# Side-chain substitutions in a minibinder for a sensor histidine kinase

The starting design is a helical minibinder of 90 residues with no reliably predicted position on its target, a two-component system sensor histidine kinase from Bacteroidota. Every structure and binding outcome discussed here is computed rather than measured.

Target sequence: MEEKTYPSILIAEDVESNFLYLKAVLSKLNATIYWAKNGIEAVEICENNSIDLVFMDLQMPEMNGYEATEILKKKFPMLPIVAQTAFAMSDDREKALDAGCDDYLAKPIKSKDLLSVVEKFIKL

Starting design: PSEERRIELLRLMKEEFDRNTSIILKYSAKGKLPISEEQQVLGFVDDELESLGKKYARKGLDSKSIREFAAKNRKEAIAEVRRGFAAQLQ

Each variant carries substitutions in the binder and is compared with the reference, the best design so far, from which it is made. The starting design is the first reference.

## Variant 1

Could you tell me whether L33K improves the predicted affinity?

Prediction: No, affinity drops. A charged lysine replaces hydrophobic Leu33 in a binder loop. Neither design has a dependable pose, so contacts cannot explain the decline.

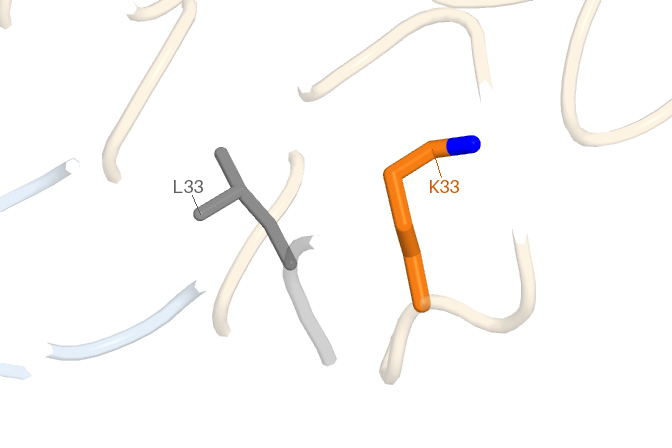
L33K, with the old binder laid onto the new pose, the old side chain gray and the new one orange; target residues, blue in other close-ups, are too distant to draw. Each close-up shows one of several predicted models, with close polar atoms joined by dashes; the discussion ignores those that don't recur across predictions.

## Variant 2

How would you describe the impact of Q40L with F44Y on modelled binding?

Prediction: Negligible, most likely. Binder helix 2 loses an amide and gains a hydroxyl, but the binder's placement stays uncertain. The reference stands.

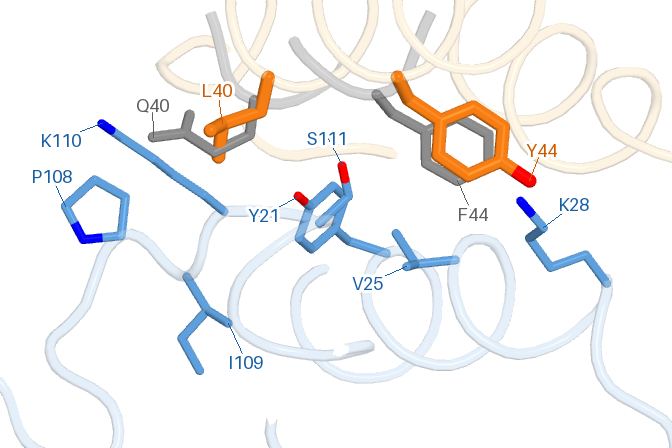
Q40L and F44Y, with target residues including Tyr21, Val25, Pro108 and Ile109.

## Variant 3

In your opinion, does D47E push the expected affinity up or down?

Prediction: Neither direction, it seems. Glutamate keeps the negative charge of Asp47 in binder helix 2 and lengthens its reach, yet no clear pose emerges.

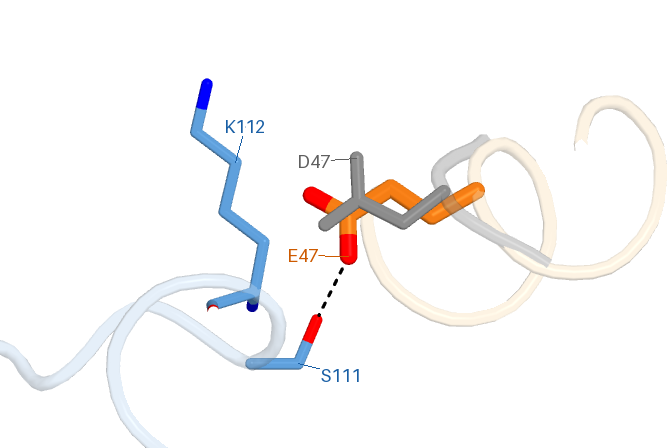
D47E, with target Ser111 and Lys112.

## Variant 4

Which label fits L33M with F44M: beneficial, detrimental or neutral?

Prediction: Detrimental. Flexible methionines replace a leucine in the binder's loop and an aromatic residue in helix 2. There are no trustworthy contacts to interpret, and neither substitution can be singled out.

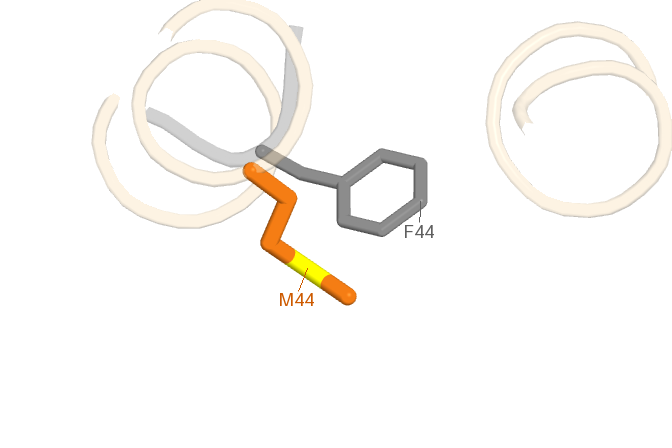
F44M, with the old binder laid onto the new pose and no target residue near enough to draw.

## Variant 5

Does I24Y improve the computed affinity?

Prediction: No, affinity falls. Tyrosine puts a bulky ring in place of Ile24 in binder helix 1. With the pose unresolved, the cause remains open.

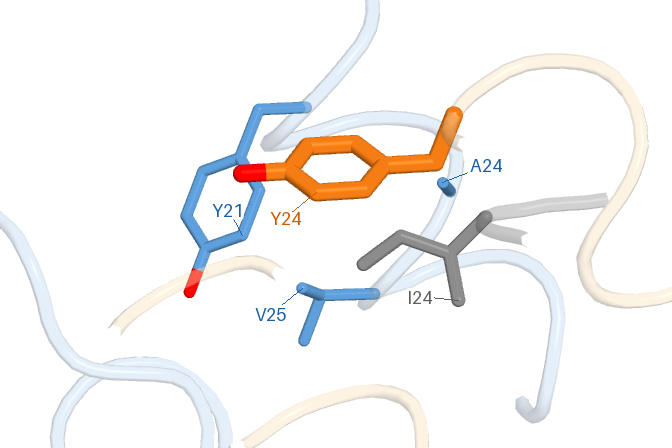
I24Y, with target Tyr21, Ala24 and Val25.

## Variant 6

What impact is I24V expected to have on binding?

Prediction: Negative, most likely. Valine shortens the same binder side chain by a carbon. Again, neither design is placed well enough to show why this matters.

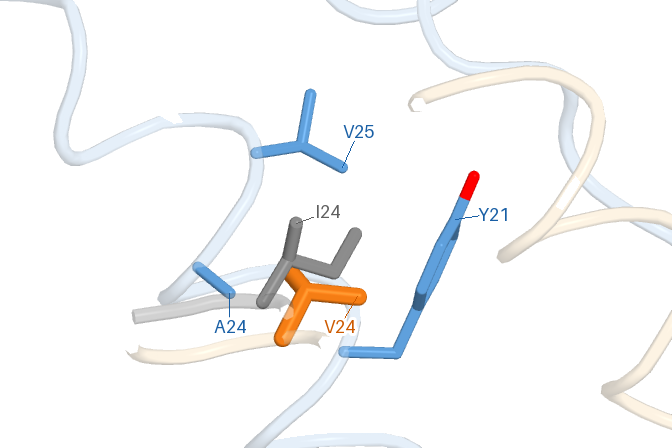
I24V, with target Tyr21, Ala24 and Val25.

## Variant 7

Would you say E37M moves the predicted affinity up or down?

Prediction: Up, by a wide margin. The binder now takes a well-defined pose, with Met37 of helix 2 resting against target Asn18 and Tyr21. Burying a charged glutamate is costly, so a flexible, nonpolar methionine probably suits the surface beside that aromatic ring much better. E37M is carried forward in the new reference.

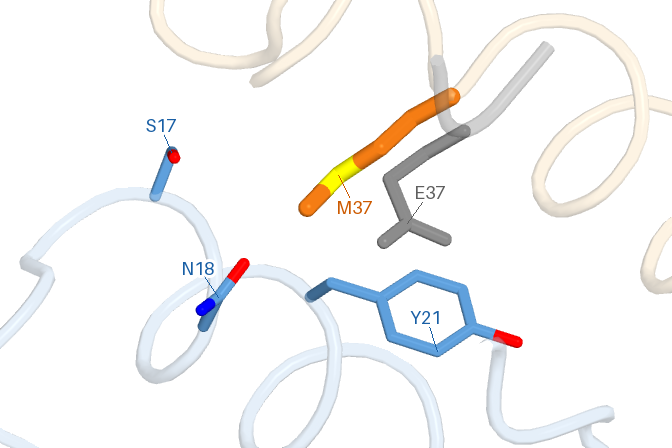
E37M, with target Ser17, Asn18 and Tyr21.

## Variant 8

Is E48W best labelled beneficial, detrimental or neutral?

Prediction: Strongly detrimental. Glu48 in binder helix 2 forms a salt bridge with target Lys28. Tryptophan still touches that lysine but cannot pair with its charge. Other contacts shift too: binder Ile23 and Tyr27 leave target Ala24, and Tyr27 meets target Glu16 and Ser17. The salt bridge may therefore help hold the binder in register.

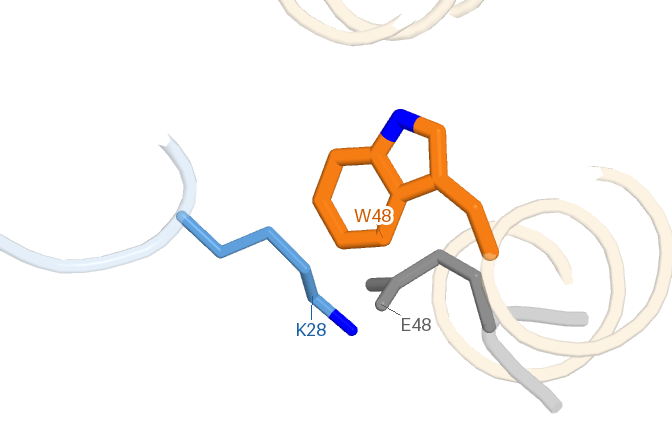
E48W, with target Lys28.

## Variant 9

Can you tell me whether L33V with D47Q improves the modelled affinity?

Prediction: No, affinity drops sharply. In the reference, binder Leu33 lies against target Leu20 and Tyr21, while binder Asp47 hydrogen-bonds to target Ser111 and touches Lys112. The variant loses its reliable pose. The shorter loop side chain, the missing charge or both could be responsible.

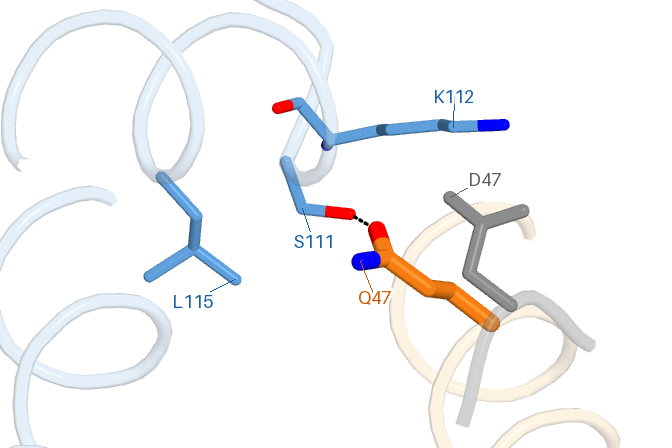
D47Q, with target Ser111, Lys112 and Leu115.

## Variant 10

How would you describe the effect of E4K on predicted binding?

Prediction: Negligible, most likely. Position 4 in binder helix 1 makes no lasting contact with the target before or after, which probably explains why it tolerates a reversed charge.

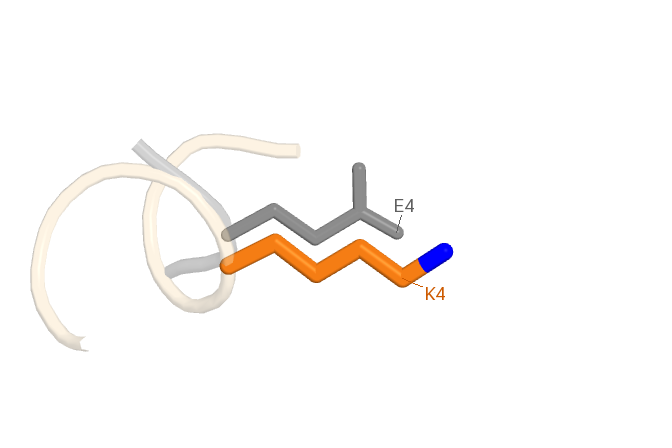
E4K, with no target residue close enough to draw.

## Variant 11

With Met37 now in the binder, does I24V push the expected affinity up or down?

Prediction: Down. Binder Ile24 touches target Tyr21 and Ala24, whereas valine reaches only Ala24. Binder Leu33 also trades target Leu20 for Ser17, and binder Phe44 leaves target Lys28. Valine seems too short to fill the space beside the tyrosine ring.

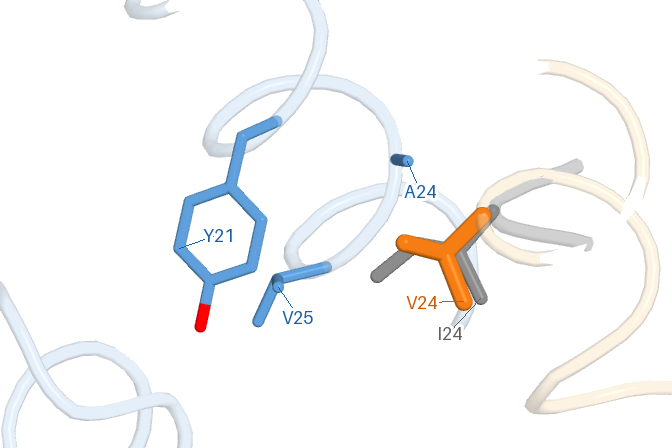
I24V, with target Tyr21, Ala24 and Val25.

## Variant 12

Which label would you choose for M37L with E48W: beneficial, detrimental or neutral?

Prediction: Strongly detrimental. Binder Leu37 contacts target Ser17 and Asn18 but misses Tyr21, and binder Trp48 gives up the salt bridge to target Lys28. E48W alone already causes a large setback, so the leucine's own effect is unclear.

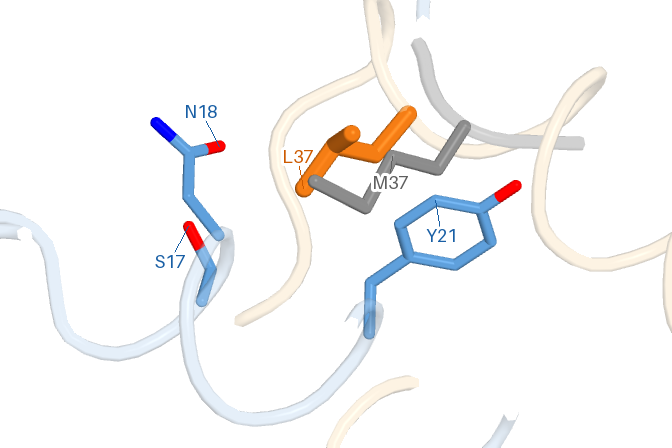
M37L, with target Ser17, Asn18 and Tyr21.

## Variant 13

Does I24V with D47N raise the computed affinity?

Prediction: No, affinity drops. Binder Val24 again misses target Tyr21. Binder Asn47 loses the aspartate's hydrogen bond and only grazes target Ser111, Lys112 and Leu115. Since I24V is unfavorable by itself, this does not establish a separate cost for D47N.

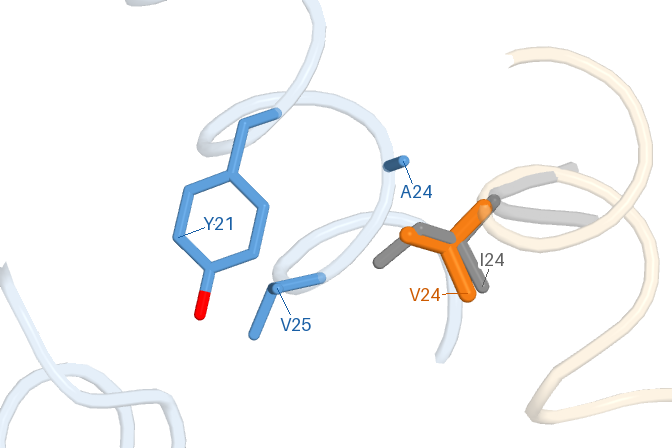
I24V, with target Tyr21, Ala24 and Val25.

## Variant 14

What is the impact of I23S on modelled binding?

Prediction: Probably negligible. Small, polar serine keeps the contact that Ile23 in binder helix 1 makes with target Ala24, suggesting that isoleucine's extra bulk contributes little here. The reference is unchanged.

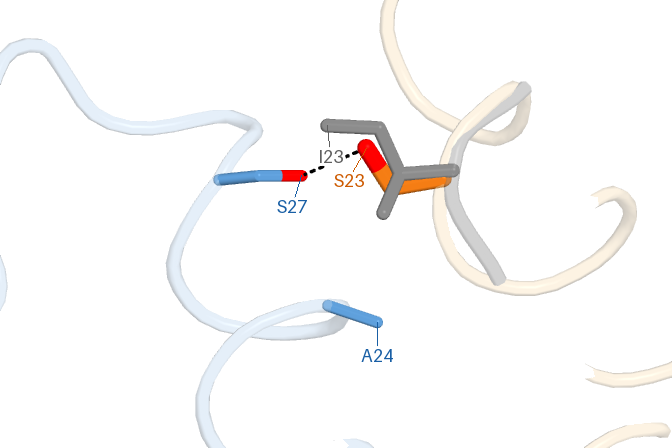
I23S, with target Ala24 and Ser27.

## Variant 15

In your view, does N20K with Q40Y send the predicted affinity up or down?

Prediction: Down, steeply. In the reference, Asn20 of binder helix 1 touches target Lys28. Binder Gln40 sits against target Tyr21 and Pro108 and hydrogen-bonds to the backbone of Ile109. The variant can no longer be placed with confidence. Lysine might repel target Lys28, and tyrosine might not fit where the amide does, but these effects are not separated.

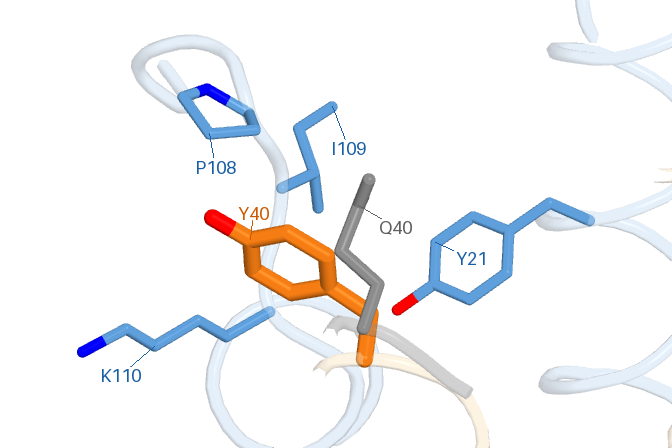
Q40Y, with target Tyr21, Pro108, Ile109 and Lys110.

## Variant 16

Would you call F44I beneficial, detrimental or neutral?

Prediction: Detrimental. Binder Phe44 spans target Val25, Lys28 and Ser111. Isoleucine keeps Val25 and picks up target Tyr21 but loses the others, while binder Leu33 slips from target Leu20 and Tyr21 to Ser17. A broad ring probably covers this patch better than a compact, branched chain.

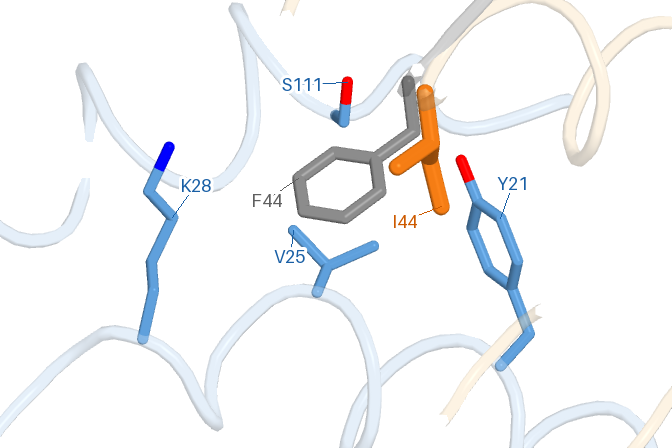
F44I, with target Tyr21, Val25, Lys28 and Ser111.

## Variant 17

Could you say whether I23L with I78H improves the expected affinity?

Prediction: Yes, affinity improves. Binder Leu23 touches target Ala24 as isoleucine does, and position 78 in binder helix 3 has no persistent target contact in either form. Binder Leu33 and Phe44 even lose their contacts with target Leu20 and Lys28, respectively. The contacts do not explain the gain, and neither substitution can take sole credit. Both enter the reference.

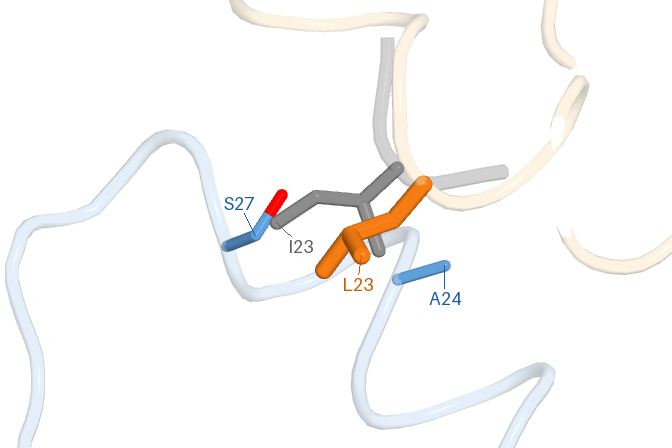
I23L, with target Ala24 and Ser27.

## Variant 18

How would you rate the impact of M37H on computed binding?

Prediction: Negative, most likely. In the current reference, binder Met37 lies along target Ser17, Asn18 and Tyr21. Histidine still touches Ser17 and Tyr21 and forms a hydrogen bond to Asn18, while binder Leu33 regains target Leu20. These gains apparently fail to make up for methionine's pliable, nonpolar fit.

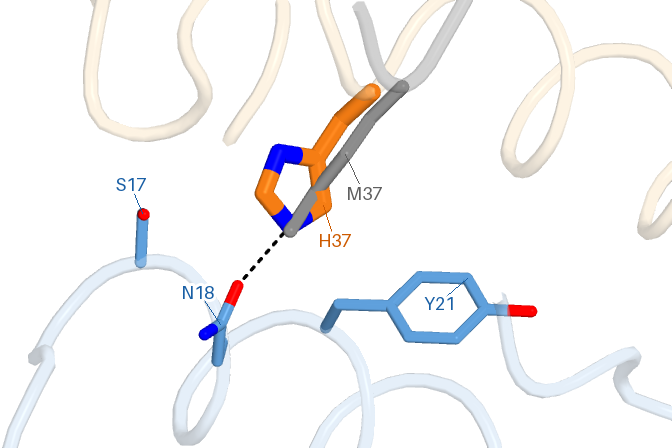
M37H, with target Ser17, Asn18 and Tyr21.

## Variant 19

Do you think I24M pushes the predicted affinity up or down?

Prediction: Up. Binder Met24 keeps isoleucine's contacts with target Tyr21 and Ala24 and extends to Val25. A long, flexible chain plausibly fills this hydrophobic patch better than short valine or rigid tyrosine, although tyrosine is tried only before a pose is established. I24M is carried forward.

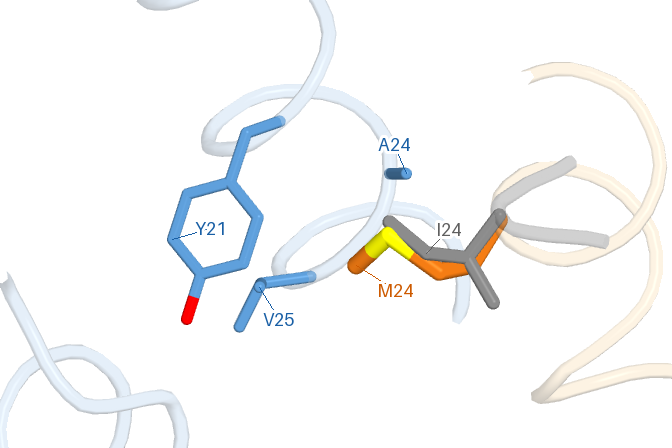
I24M, with target Tyr21, Ala24 and Val25.

## What this target wants from a binder

The best design is variant 19, which combines I23L, I24M, E37M and I78H. It has a confidently modelled interface and is predicted to bind far better than the start.

Final design: PSEERRIELLRLMKEEFDRNTSLMLKYSAKGKLPISMEQQVLGFVDDELESLGKKYARKGLDSKSIREFAAKNRKEAHAEVRRGFAAQLQ

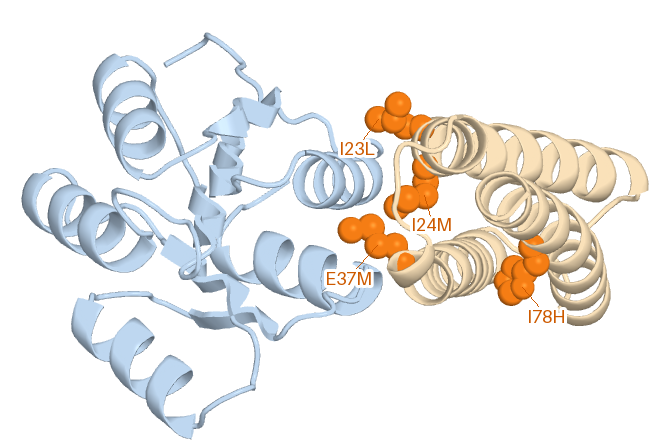
The final complex, with the target pale blue, the binder pale orange and side chains that differ from the start as orange spheres.

The predictions favor nonpolar coverage of the target's helical surface around Tyr21, Ala24 and Val25. Methionine is preferred at binder position 37, where it brings the largest gain, and at position 24. An aromatic ring appears to suit position 44. Binder Leu23, Tyr27 and Leu33 extend this surface, with position 23 seemingly the more forgiving site when compared with 33.

Around that patch, the favored design keeps polar partners. Binder Gln40 hydrogen-bonds to the backbone of target Ile109, and binder Asp47 to target Ser111 and the Lys112 backbone. Binder Glu48 and Glu50 form salt bridges with target Lys28 and Lys112, respectively, though only the Glu48 bridge is tested by substitution.

In the binder, the predictions argue against glutamate or histidine at 37, valine or tyrosine at 24, lysine at 33, isoleucine at 44 and tryptophan at 48. They also strongly disfavor N20K with Q40Y and L33V with D47Q, warnings that apply to each pair as a whole.